# Designing a minibinder for an aminoglycoside phosphotransferase family protein

The target is an aminoglycoside phosphotransferase family protein from Bacteroidota.

Target sequence: MGTRKNIYYWKCDRPSAFFAIKEGNEGNAKEVQEELGVLLTNYFGSEHFSLSSAGGQGNHLTFLASRNNESYFVRVENGPEKDDYMEVETTIINRVHDIGIPTPNIYAVDSSRIKYDFAWQIMENVEFSDLNRIYKSHKLQTRTVMRELGTYIARWQSISTDGFGPYNSDILRVDGRLEGLHSTYRDYYMLNIEKHFDFLVQHSFLTKEKADSFLGAVVANLKFLDISRGCLVHKDLALWNVLGTEDCIKAVIDWDDTISGDPTDDISLMACFHSKEEMNALIEGYQEIKPLPENFIPRFWLHLMRNMLFKAVIRVGAGYFKKDSNYFLINSGSEGGLGLHNFTLSRLELAYEGLTELKSMDDL

Starting binder: DFAALEAVLTDDERMSRVAKGLDKNGYLTDQQLQALMKKLILEEFGIDLTDDQIAKAYSVYKEADKAGFN

Every structure and binding outcome here is predicted rather than measured.

## Round 1: V60Y/K62Y

What do two tyrosines in the binder's fourth helix do? They are expected to hurt, so the starting sequence remains the working design. Originally, V60 rests against target F328, while K62 touches target G56 and forms a salt bridge with target D130. The variant cannot be placed reliably, so crowding and lost charge pairing are only possible explanations.

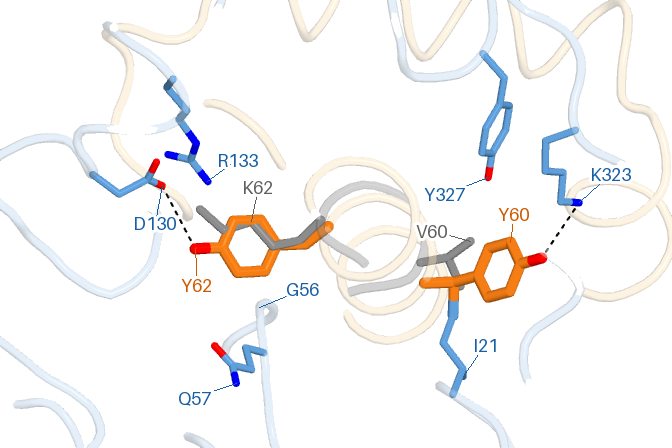
V60Y/K62Y near target G56, D130 and Y327, with old side chains gray, new ones orange and target residues blue. Dashes in these pictures mark polar contacts in a single prediction; some don't hold up in repeat predictions, and the text doesn't count them.

## Round 2: A64Y/F69R

How about tyrosine in helix 4 and arginine in the binder's tail? This variant is expected to be a weaker binder and is dropped. A64 and F69 make nonpolar contacts with target F328 and F343, respectively. With no trustworthy pose for their replacements, the cause stays open.

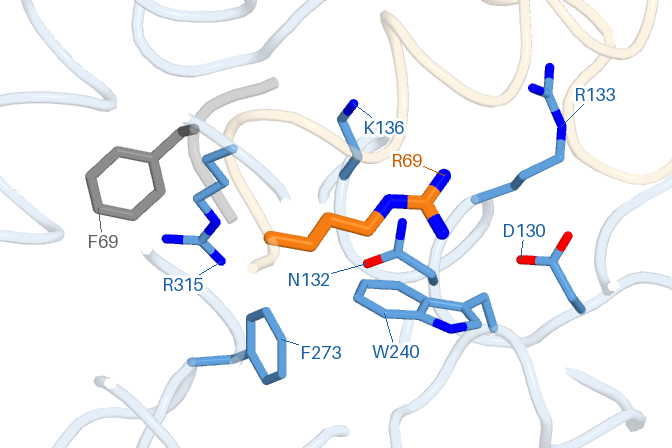
F69R, overlaid on the earlier pose, near target K136, W240 and F273.

## Round 3: Y27A/N70G

What happens when two binder loop residues shrink? The mutations are expected to help, and both enter the working design. Y27 lies against target K139, whereas A27 only grazes target S129. Binder position 70 makes little contact in either form. Elsewhere, binder F69 gains target L340 and binder V60 leaves target F328. These contacts do not clearly explain the gain.

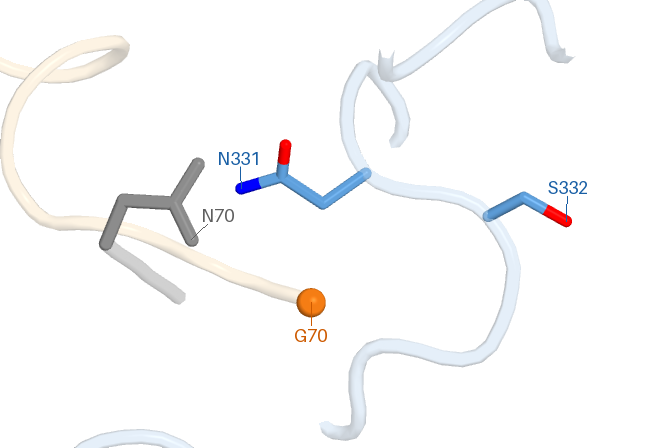
N70G near target N331 and S332, with the old binder overlaid on the new pose.

## Round 4: S59N/D65E

How do longer polar side chains fare in helix 4? The result is expected to be a stronger binder, and both are kept. N59 preserves serine's hydrogen bond to the target G56 backbone and adds packing against target G55. E65 retains the salt bridge to target K136 but sheds aspartate's other contacts. Asparagine may cover the target's glycine-rich loop better, though neither mutation is tested alone.

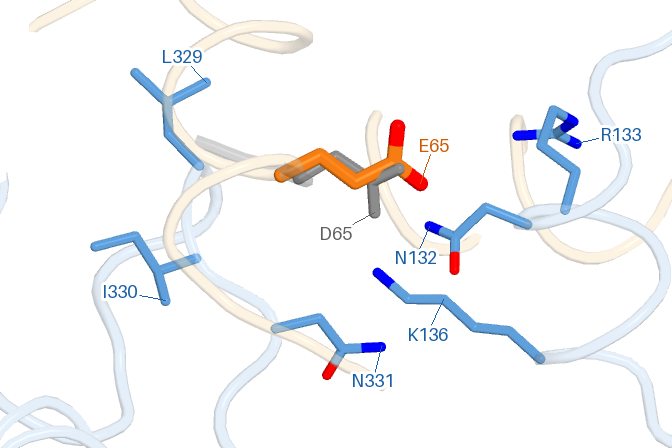
D65E beside target N132, K136 and I330.

## Round 5: T29V/E43K

What follows from a valine in the binder's central loop and a charge reversal in helix 3? Together they are expected to hurt, and neither is kept. V29 sits against target E127 and F128 just as threonine does, and binder position 43 has no steady partner either way. The contacts leave this loss unexplained.

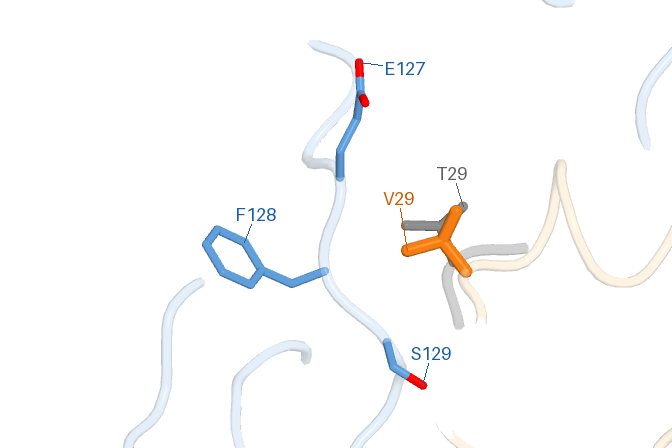
T29V beside target E127, F128 and S129.

## Round 6: D12E/T29K

What if binder position 29 takes lysine, with glutamate in helix 2? A weaker binder is expected, so the working design stands. K29 adds a salt bridge to target E127 and a hydrogen bond to its backbone. E12 keeps aspartate's contact with target Y327, stays near the like-charged target D324 and loses target N326. A new salt bridge does not guarantee a net gain.

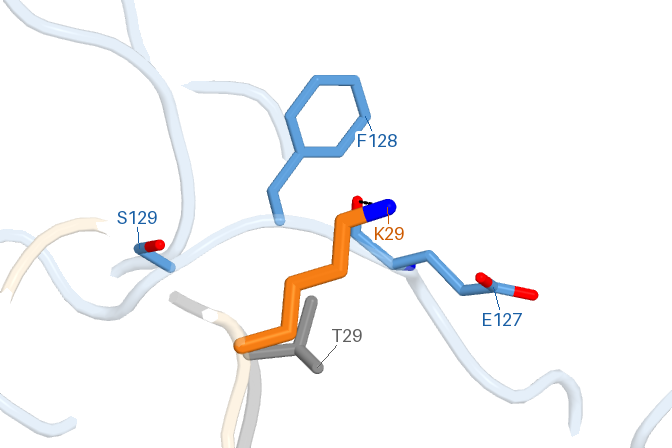
T29K with target E127, F128 and S129.

## Round 7: M15F/L33A

What comes of an aromatic ring in helix 2 and a smaller residue in helix 3? The pair is expected to help and joins the working design. F15 takes over methionine's contact with target F328, while A33 merely brushes target R133, which leucine packs against. Helix 2 also gains contacts: binder D12 forms a salt bridge with target K323, S16 hydrogen-bonds to the target N326 backbone, and D23 touches target K136. Together, the mutations may seat this helix better.

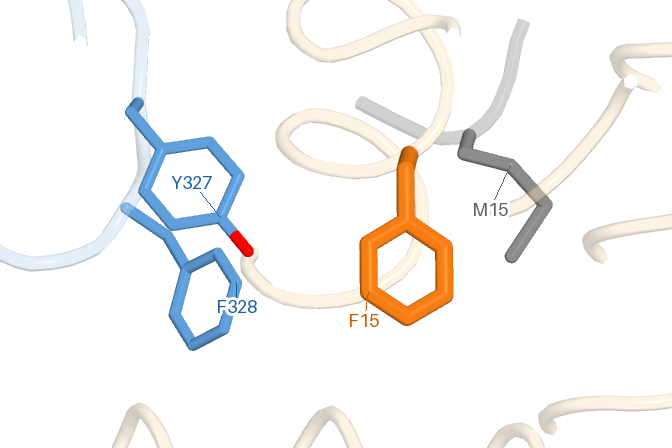
M15F next to target Y327 and F328.

## Round 8: S16Q/A67P

How does the binder respond to glutamine in helix 2 and proline in helix 4? It is expected to be a much weaker binder, and both are discarded. S16 hydrogen-bonds to the backbone of target N326 and F328, but Q16 only leans on target Y327. A67 touches target Y320 and makes a backbone hydrogen bond with target R315; P67 loses both, and the pose shifts. Glutamine may be too long here, and proline may distort the helix.

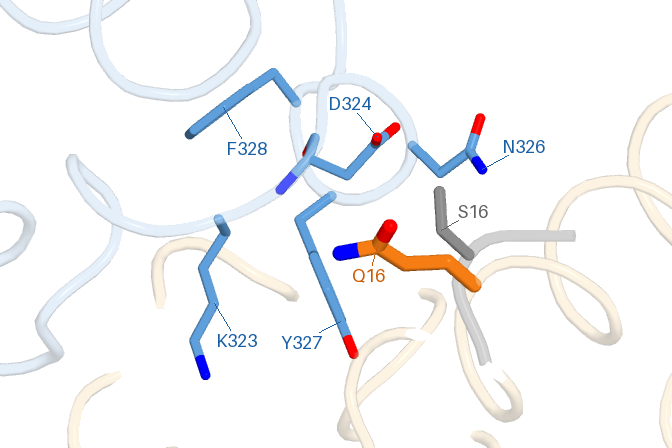
S16Q near target N326, Y327 and F328.

## Round 9: D52I/E63D

What do isoleucine and a shorter acid bring to helix 4? Binding is expected to stay about the same, and the working design is unchanged. D52 scarcely reaches target S53, while I52 meets target K30. D63 keeps glutamate's salt bridge to target K11 and backbone hydrogen bond to target Y320, but approaches the negative target E23. Binder F15 also loses target F328. Gains and losses may cancel.

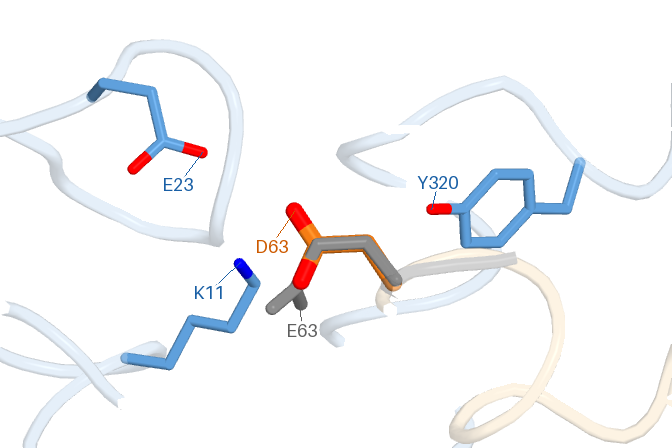
E63D among target K11, E23 and Y320.

## Round 10: F15K/E65D

What if helix 2 takes a lysine while binder position 65 returns to aspartate? The combination is expected to hurt and is set aside. K15 still touches target F328, adding Y327, and D65 preserves the bonds to target N132 and K136. However, binder D12 loses its salt bridge to target K323, and binder D23 and Y61 each lose a contact with target K136. The cost may lie in these surrounding changes.

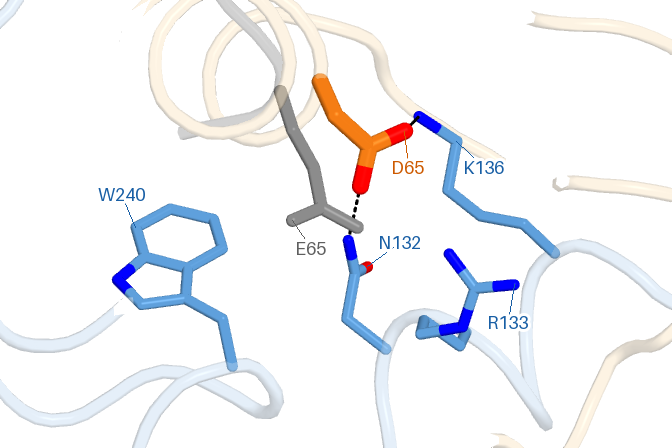
E65D near target N132, R133 and K136.

## Round 11: A19F/G70S

How do phenylalanine in helix 2 and a terminal serine perform? They are expected to make a weaker binder and are not carried forward. A19 touches target F328, whereas F19 meets target Y327, and binder F15 and Y61 also lose F328. Binder position 70 remains peripheral. The added ring may disrupt the packing around target F328.

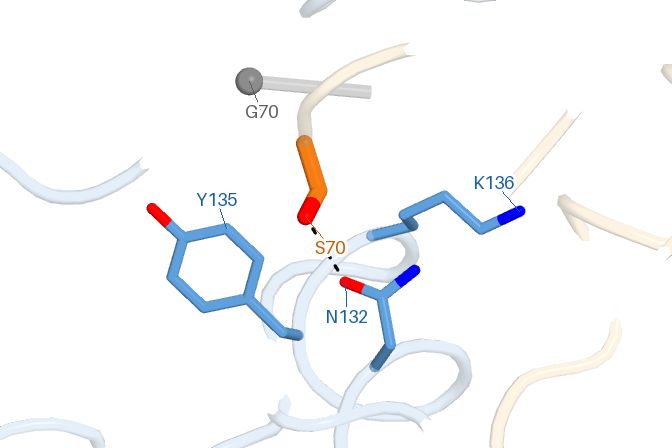
G70S near target N132, Y135 and K136, with the old binder overlaid on the new pose.

## Round 12: L28F/D52T

What about phenylalanine in the central loop and threonine in helix 4? These mutations are expected to hurt, leaving the working design as it is. L28 packs against target R133 and makes backbone hydrogen bonds with it and with target S129; F28 retains only the S129 bond. Binder position 52 hardly engages in either form, suggesting that the ring's fit is the problem.

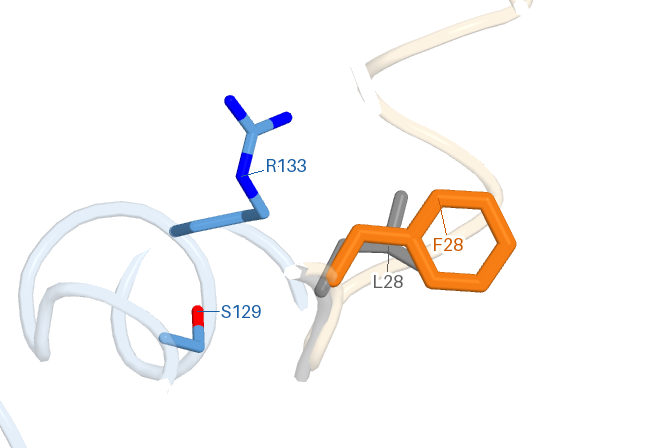
L28F beside target S129 and R133.

## Round 13: F15Y/D23R

What do an added hydroxyl and a reversed charge do in helix 2? A far weaker binder is expected, and neither is adopted. Y15 loses phenylalanine's contact with target F328, and binder A19 and Y61 let go of that ring too. R23 trades aspartate's salt bridge to target K136 for packing and a backbone hydrogen bond at target L329. Arginine plausibly suits the positive K136 poorly, though the hydroxyl may also contribute.

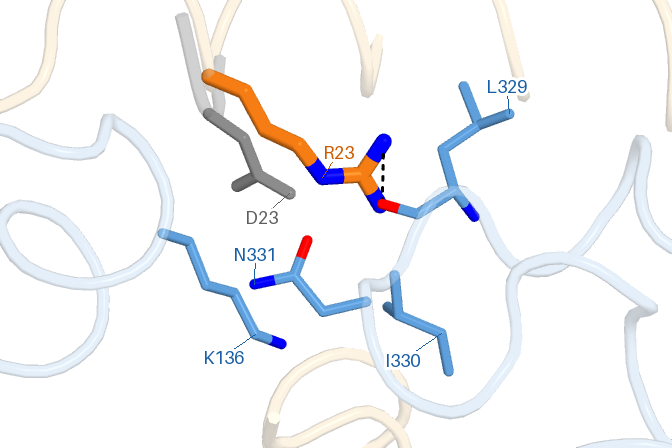
D23R near target K136 and L329.

## Round 14: A33Q/N59G

What is the effect of glutamine in helix 3 and glycine in helix 4? They are expected to hurt badly and are dropped. Q33 presses on target R133, which alanine only skims, while binder A27, L28 and T29 lose packing against target I134, R133 and F128, respectively. G59 lacks asparagine's hydrogen bond to target G56. Glutamine may displace the central loop, and glycine may loosen its helix.

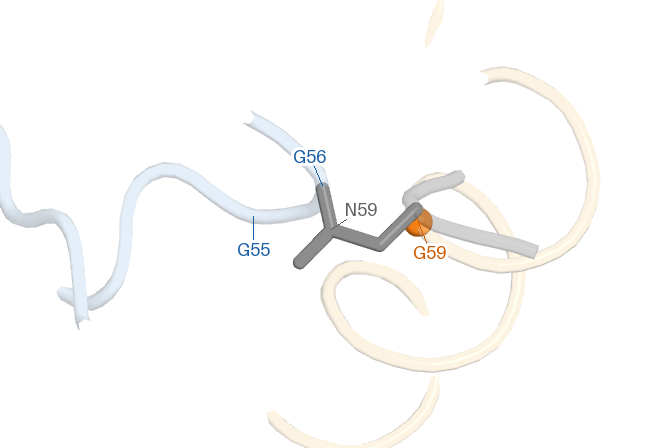
N59G beside target G55 and G56.

## The final design: M15F/Y27A/L33A/S59N/D65E/N70G

The best design comes from round 7 and is expected to be a much stronger binder than the start.

Final sequence: DFAALEAVLTDDERFSRVAKGLDKNGALTDQQAQALMKKLILEEFGIDLTDDQIAKAYNVYKEAEKAGFG

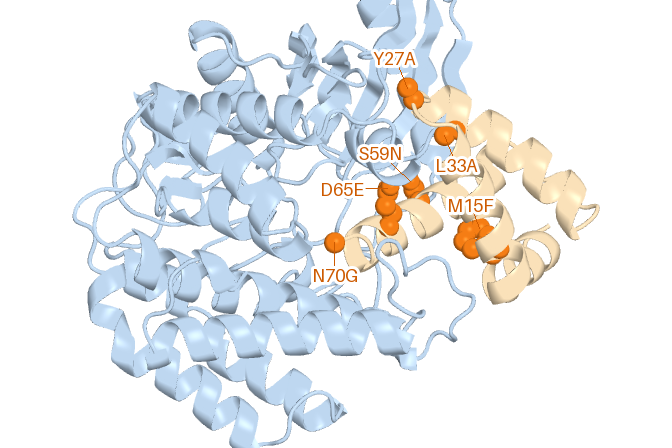
The final complex, with the target pale blue, the binder pale orange and side chains that differ from the start as orange spheres.

## What this target wants

All mutations come in pairs, so preferences at single positions are inferences. The predictions favor surrounding target F328 with binder F15, A19, Y61 and A64, while a short polar S16 bonds to the nearby target backbone. Binder A64 and A67 supply small side chains against target Y320.

They also favor acids facing the target's lysines: binder D12 with target K323, binder D23 and E65 with target K136, and either acid at binder position 63 with target K11. Binder K62 complements target D130, and binder N59 hydrogen-bonds to the target's glycine-rich loop. Along target residues 127–134, the preferred binder has leucine at 28, threonine at 29 and alanines at 27 and 33.

On the binder, the predictions argue against larger residues at 16, 19, 28, 33 and 64, lysine or tyrosine at 15, arginine at 23, glycine at 59 and proline at 67.